Side-chain replacements in a minibinder against a HicB family antitoxin

A tryptophan on a β-strand is the landmark of this site on the type II toxin-antitoxin system HicB family antitoxin from Capnocytophaga. A cysteine lies on a nearby strand, and a valine-bearing loop and a helix flank the sheet. All structures and binding outcomes here come from computation, and none has been measured experimentally.

Target sequence, possibly one domain of the protein: MKEIEIFVEKHTDGTYWGTTQNFVGVVCSCGDTMEELQHNLEEAFADNIAIAKDLGEDYANDYDDVSFVYKMDLSSFFALIPEIKISSIAKKAGLNASLVRQYKNGIATASQEQTLKIQNAVHLLGRELLSARF

Starting 74-residue binder: LERLREALGIESEDEFEDVLESFREALDRAEAEGRDLRREAARAVNLGYLLGPGPREFAVEIAREVLEAWRASQ

In silico complex, binder last:
Amino acid sequence: MKEIEIFVEKHTDGTYWGTTQNFVGVVCSCGDTMEELQHNLEEAFADNIAIAKDLGEDYANDYDDVSFVYKMDLSSFFALIPEIKISSIAKKAGLNASLVRQYKNGIATASQEQTLKIQNAVHLLGRELLSARF
Amino acid sequence: LERLREALGIESEDEFEDVLESFREALDRAEAEGRDLRREAARAVNLGYLLGPGPREFAVEIAREVLEAWRASQ
Repeated sequence: MKEIEIFVEKHTDGTYWGTTQNFVGVVCSCGDTMEELQHNLEEAFADNIAIAKDLGEDYANDYDDVSFVYKMDLSSFFALIPEIKISSIAKKAGLNASLVRQYKNGIATASQEQTLKIQNAVHLLGRELLSARF
Repeated sequence: LERLREALGIESEDEFEDVLESFREALDRAEAEGRDLRREAARAVNLGYLLGPGPREFAVEIAREVLEAWRASQ
């Protein structure tokens, strides 16, 4: 089973766009929600593979059984979940809050190292949320 | 649009104009049928990358440029 990585962007008009990252070709699609993007992207990918098979492209036979992993840029992530307080995530990540706000607003681009720190902070928050009892 | 021509590996201006007309016709058809123009622009770009040689970057940006160019021509 092949794992297809999709890079997700949320644009200012509210549209989510996704593009394959680790695929020999290119498939992109869009939607108004993450659920819609996922449906449309996966349909577009299947269509692309079907056409490639009709054209006699041997690589297409390797993609009959695939799974999808969606990754989004930090700006799109923070826009998707506005409940997340930037200063709190910055503290958990060990990063300057002003810098994280620049990532949120698309003013600066995080390095791979900074992105990993933010991802780990988000996961820590998620574990804390799941441990809550009332 | 010049980025689209480079992405598709088309050196002939006449050949590129044929591709642009094909995209325009597809978007005209999608509009007449009430289909999502954003998805149709994406489908056109996906097909172009499937059939064309050369490196394939900026697919989303190109799809949005195609759609904007079509809207300006209305």

The binder meets the target with its third and fourth helices and the loop between them. Each trial alters the binder and is compared with the working design, the best one so far.

Trial 1. Ala42 goes to Val and Asn46 to Phe, both in helix 3. Both original residues touch target Cys28, and Asn46 also hydrogen-bonds to its backbone and contacts target Val27. Predicted binding is greatly reduced, and no reliable complex emerges. Valine adds bulk and phenylalanine cannot make the hydrogen bond, so either could be responsible.

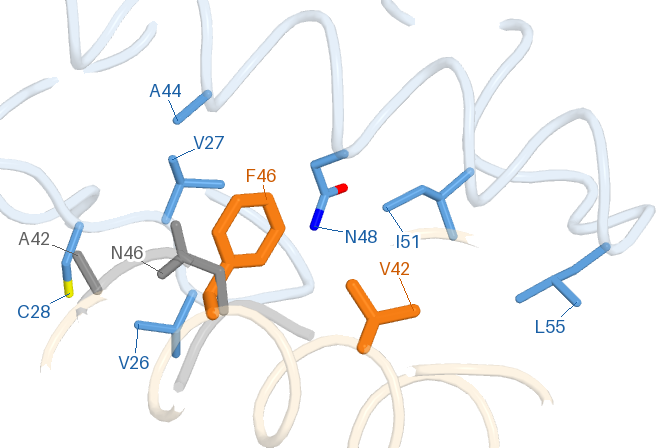
Asn46 to Phe and Ala42 to Val near target Val27 and Cys28, with old side chains gray, new ones orange and target residues blue. Each close-up shows one of several predicted models, with close polar atoms joined by dashes; the text counts only contacts that most of the models share.

Trial 2. Arg39 to Lys changes a helix 3 residue that hydrogen-bonds to target Asn40 and forms a salt bridge with target Glu43. Predicted binding is essentially unchanged. Lysine keeps both interactions, suggesting that either long, positive side chain serves, while binder Asp36 now lies near the like-charged target Glu36. Arg39 stays.

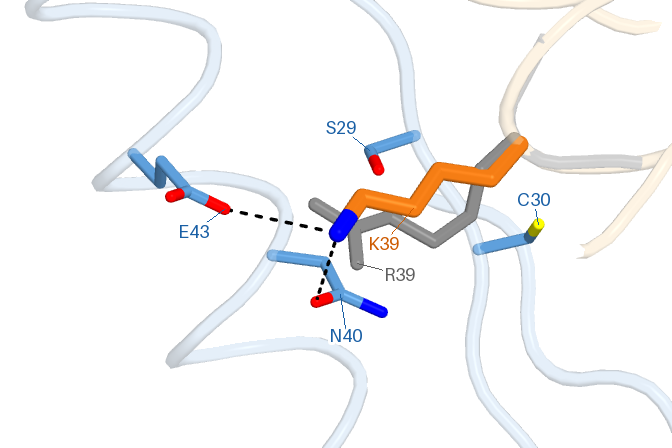
Arg39 to Lys beside target Asn40 and Glu43.

Trial 3. Leu50, which rests against Ile51, Ala52 and Leu55 of the target helix, becomes Ile. Predicted affinity is about the same. Isoleucine touches target Asn48 and Ile51 instead, so this patch seems to accept different hydrophobic shapes. The working design keeps leucine.

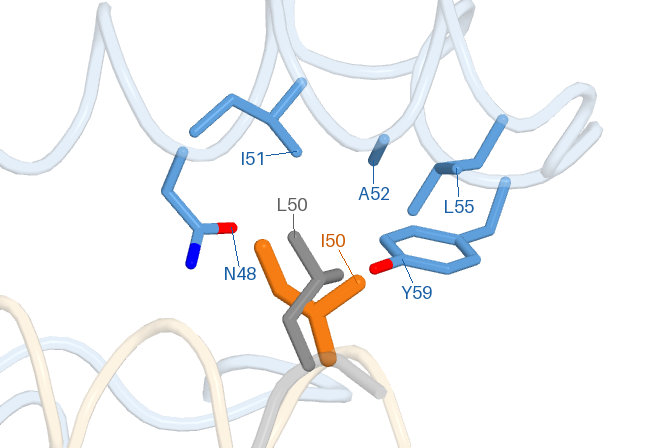
Leu50 to Ile by target Asn48, Ile51, Ala52 and Leu55.

Trial 4. Arg56 to Tyr, in the loop, accompanies Ala59 to Tyr, in helix 4. The old residues contact target Val26 and Cys28, respectively. The variant is a far poorer predicted binder and has no dependable placement. The rings may crowd the target surface, but their effects cannot be separated.

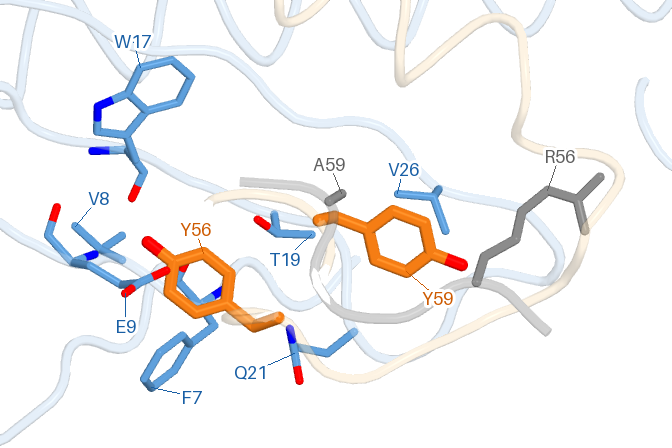
Arg56 to Tyr and Ala59 to Tyr, laid onto the earlier design's pose, near target Trp17, Thr19 and Val26.

Trial 5. Ala42, whose methyl group meets target Cys28, changes to Tyr on its own. Predicted affinity is much lower, with no convincing bound arrangement. Helix 3 probably lies too close to the strand here to admit an aromatic ring.

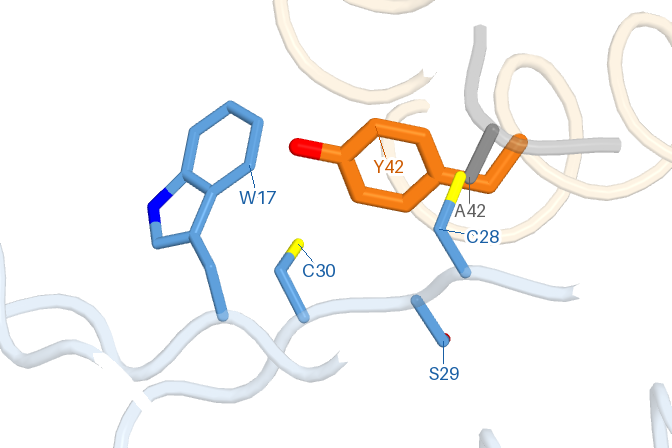
Ala42 to Tyr near target Trp17, Cys28 and Ser29.

Trial 6. Leu50 to Tyr is paired with Arg64 to Met. Leu50 lies on the target helix, while Arg64, in helix 4, hydrogen-bonds to target His11, touches Trp17 and pairs with Asp13. The pair leaves predicted binding about level and is not kept. Tyr50 contacts target Ile51 and Leu55, Met64 retains only Trp17, and binder Val45 reaches target Cys28. The polar contacts of Arg64 look dispensable, unless the other changes offset their loss.

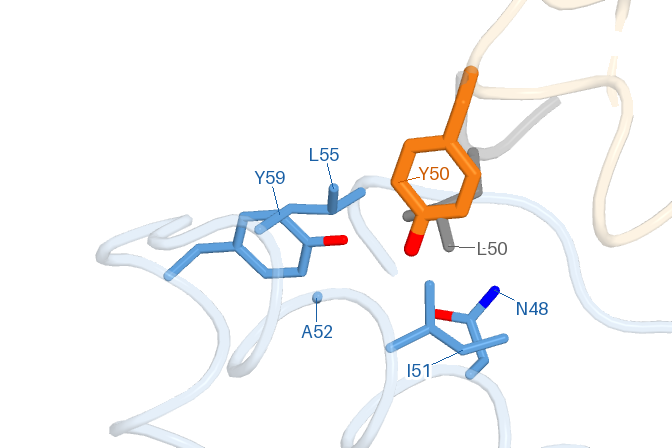
Leu50 to Tyr against target Ile51 and Leu55.

Trial 7. Ala63 to Glu replaces a helix 4 residue that sits against target Trp17. The variant underperforms severely in silico, and its position on the target is uncertain. A longer, charged side chain likely fits badly where a methyl group meets the indole ring.

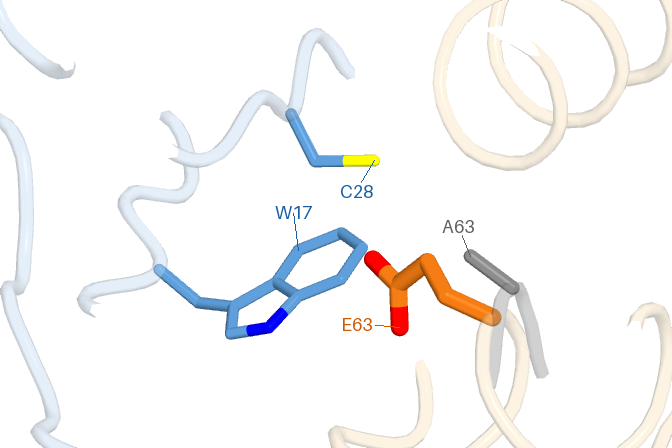
Ala63 to Glu near target Trp17 and Cys28.

Trial 8. Arg38 goes to Met and Val60 to Ile. Both touch target Trp17, and Arg38, in helix 3, also hydrogen-bonds to target Thr15 and forms a salt bridge with Asp32. Predicted binding is sharply reduced, leaving no trustworthy complex. Methionine cannot supply those polar interactions, though the larger isoleucine may also contribute.

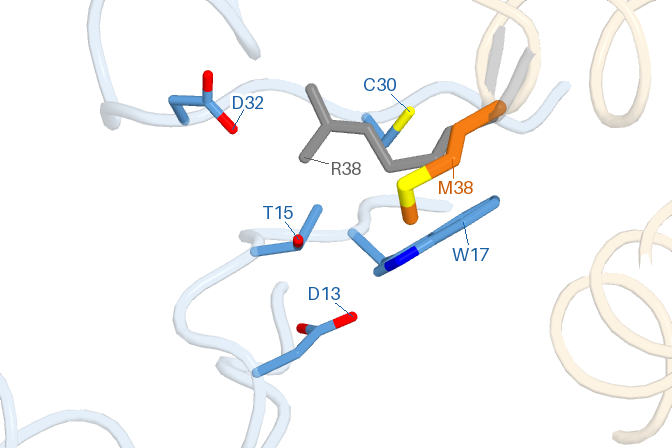
Arg38 to Met among target Thr15, Trp17 and Asp32.

Trial 9. Arg38 to Ala and Arg64 to Lys alter the arginines around target Trp17, which pair with target Asp32 and Asp13, respectively. This is a poorer predicted binder. Ala38 touches only Trp17, and Lys64 keeps its contacts with target His11 and Trp17 but loses the salt bridge. Since Met64 was tolerated in trial 6, the loss of Arg38 is the likelier cause.

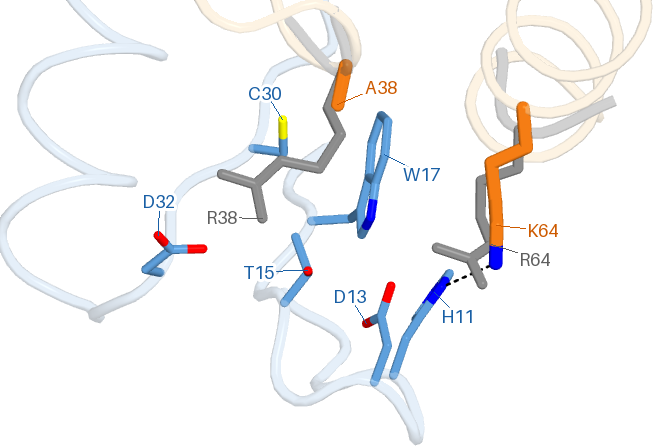
Arg64 to Lys and Arg38 to Ala around target His11, Asp13, Thr15, Trp17 and Asp32.

Trial 10. Asn46, hydrogen-bonded to the backbone of target Cys28, becomes Leu. Predicted affinity is far lower, and the binder finds no credible placement. Leucine is similar in size but nonpolar, so it would probably cover a backbone group of the strand without offering it a partner.

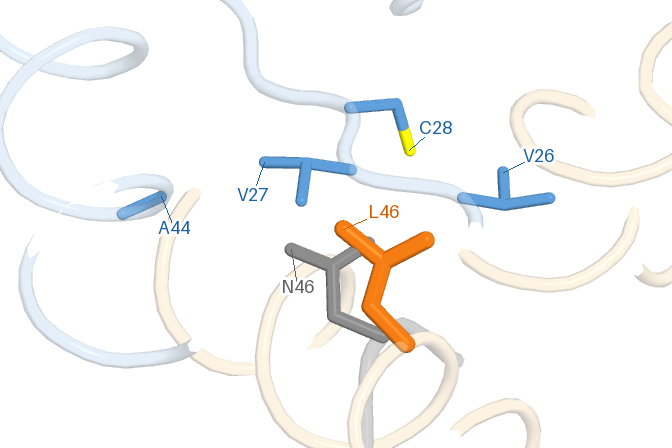
Asn46 to Leu beside target Val27 and Cys28.

Trial 11. Ala59, which touches target Cys28 from the start of helix 4, changes to Pro. Predicted binding is improved, and Pro59 enters the working design. Its ring contacts target Thr19 and Val26 as well as Cys28, while binder Arg56 gains target Gly25 and Leu50 loses target Ala52. Proline is well tolerated in a helix's first turn, and here it likely adds compact packing and may steady the backbone.

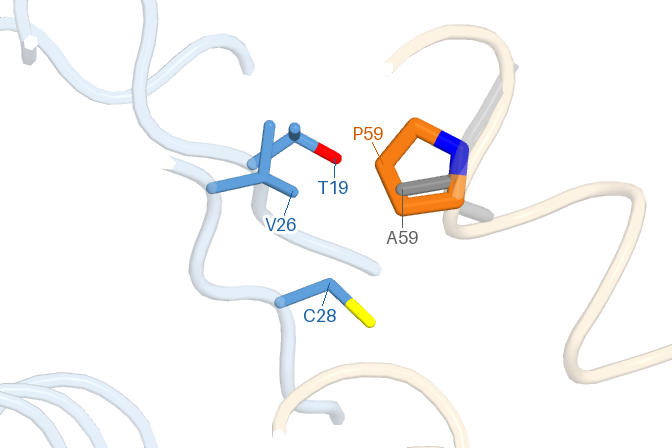
Ala59 to Pro among target Thr19, Val26 and Cys28.

Trial 12. Ala42 to Leu comes with Leu47 to Lys, also in helix 3. Ala42 meets target Cys28, whereas Leu47 only grazes target Ile51. The variant underperforms by a wide margin in silico and yields no reliable structure of the complex. Crowding at position 42 is plausible, but so is a penalty for charge beside the hydrophobic target helix.

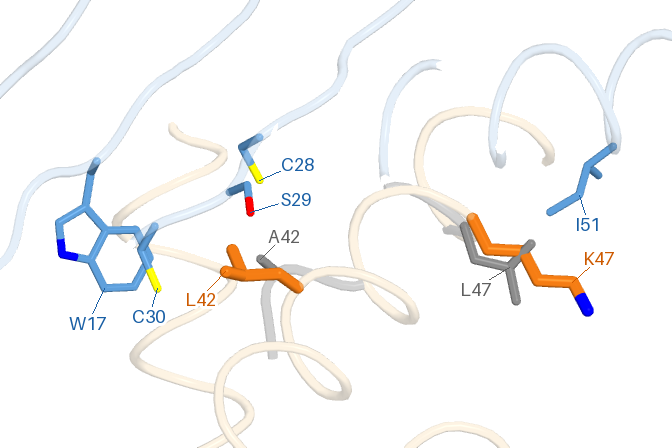
Ala42 to Leu and Leu47 to Lys near target Trp17, Cys28 and Ile51.

Trial 13. Ala42 to Leu is now combined with Asn46 to His, changing the residue against target Cys28 and the one bonded to its backbone. Predicted binding is greatly reduced. His46 preserves the hydrogen bond, and Leu42 contacts target Trp17, Cys28 and Ser29. However, binder Arg39 loses its hydrogen bond to target Asn40, Arg56 leaves target Gly25, and Ala63 leaves target Trp17. The larger side chains may shift the binder out of its close fit.

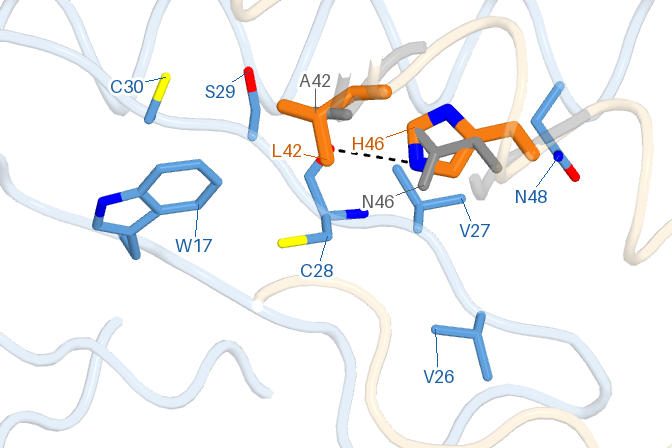
Asn46 to His and Ala42 to Leu along target Trp17, Val27, Cys28 and Ser29.

Trial 14. Arg38 to Tyr joins Pro59 to Trp. Arg38 engages target Thr15, Trp17 and Asp32, and Pro59 lies among target Thr19, Val26 and Cys28. The result is a much poorer predicted binder with no well-defined position. Losing the salt bridge or overfilling the proline's space could each account for it.

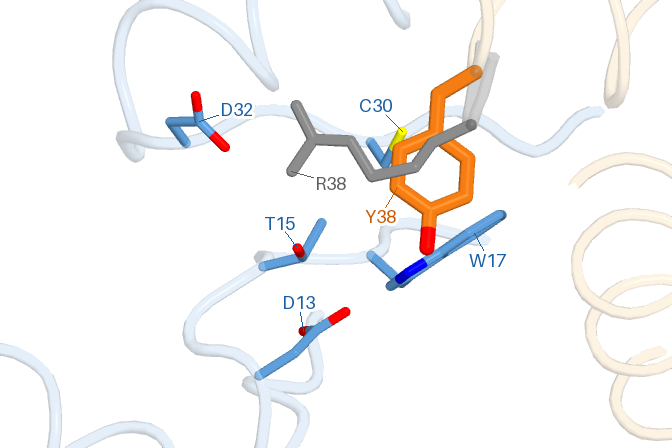
Arg38 to Tyr near target Thr15, Trp17 and Asp32.

Trial 15. Pro59, in contact with target Thr19, Val26 and Cys28, goes to Leu alone. Predicted affinity is lower. Leucine touches target Val26, Val27 and Cys28 but misses Thr19, and binder Arg56 trades target Gly25 for a hydrogen bond to the backbone of target Phe23. Proline's shape or rigidity seems to matter more than hydrophobic size, and it stays.

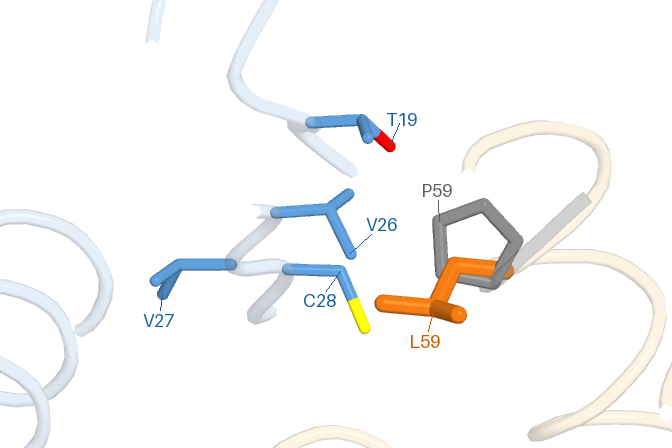
Pro59 to Leu by target Thr19, Val26, Val27 and Cys28.

Trial 16. Glu6 becomes Arg in helix 1, and Tyr49 becomes Leu in helix 3. Glu6 has no lasting target contact, while Tyr49 rests on target Val26. The variant outperforms the working design in silico, and both replacements are carried forward. Leu49 still meets Val26, and Arg6 makes no consistent contact. Binder Leu47 settles against target Ile51 and Val60 against target Cys28, while Arg64 loses its salt bridge to target Asp13. A smaller residue at 49 may allow closer seating, but an indirect effect of Arg6 cannot be excluded.

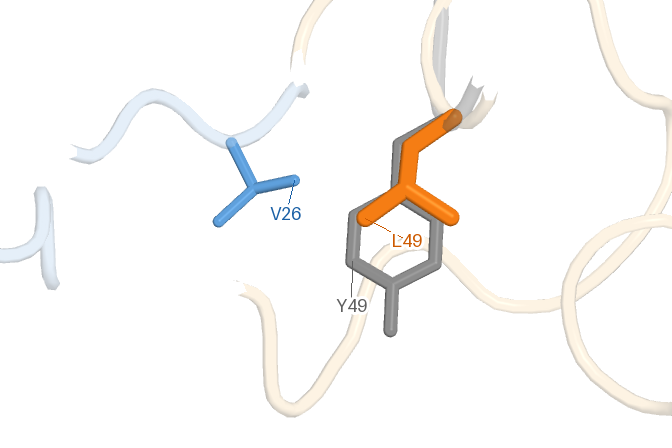
Tyr49 to Leu against target Val26.

Trial 17. Ala42 to Leu is tried with Arg56 to Ala, replacing residues that touch target Cys28 and Val26, respectively. Predicted binding is heavily reduced, and no dependable complex forms. This fits the other enlargements at position 42, although shortening Arg56 may also cost packing.

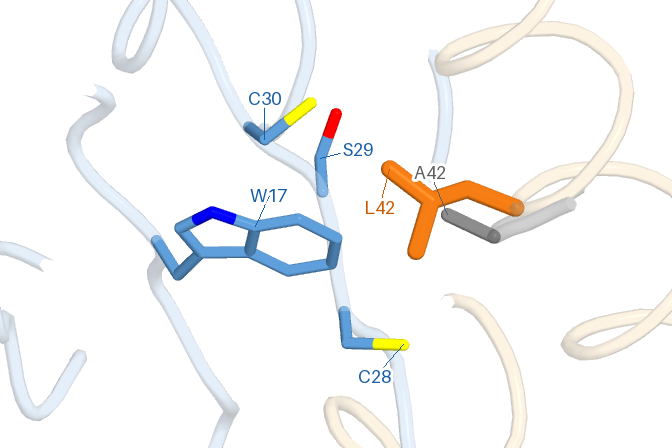
Ala42 to Leu near target Trp17, Cys28 and Ser29.

The best design is that of trial 16, carrying Glu6 to Arg, Tyr49 to Leu and Ala59 to Pro. It is a far better predicted binder than the starting design, with a confidently modelled interface.

Final binder: LERLRRALGIESEDEFEDVLESFREALDRAEAEGRDLRREAARAVNLGLLLGPGPREFPVEIAREVLEAWRASQ

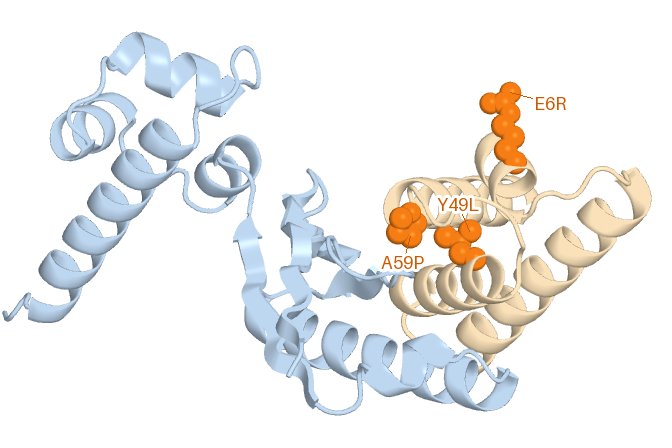
The whole final complex, with the target pale blue, the binder pale orange and side chains that differ from the start as orange spheres.

The predictions favor a close fit over target Trp17 and Cys28, with alanine at binder positions 42 and 63 and proline at 59. Val60 packs between these target residues, though it was never varied alone. They also favor polar anchors: Asn46 for the Cys28 backbone, Arg38 for target Thr15 and Asp32, and arginine or lysine at 39 for target Asn40 and Glu43. The evidence for Arg38 comes only from paired replacements.

The edges appear more forgiving. In the best design Leu49 and Arg56 cover target Val26, and leucines at 47, 50 and 51 cover target Ile51 and Leu55. Position 50 accepts other hydrophobic shapes, and the salt bridge from 64 appears optional. The predictions argue against bulk at 42 or 59, glutamate at 63, a nonpolar side chain at 46, and giving up the arginine at 38.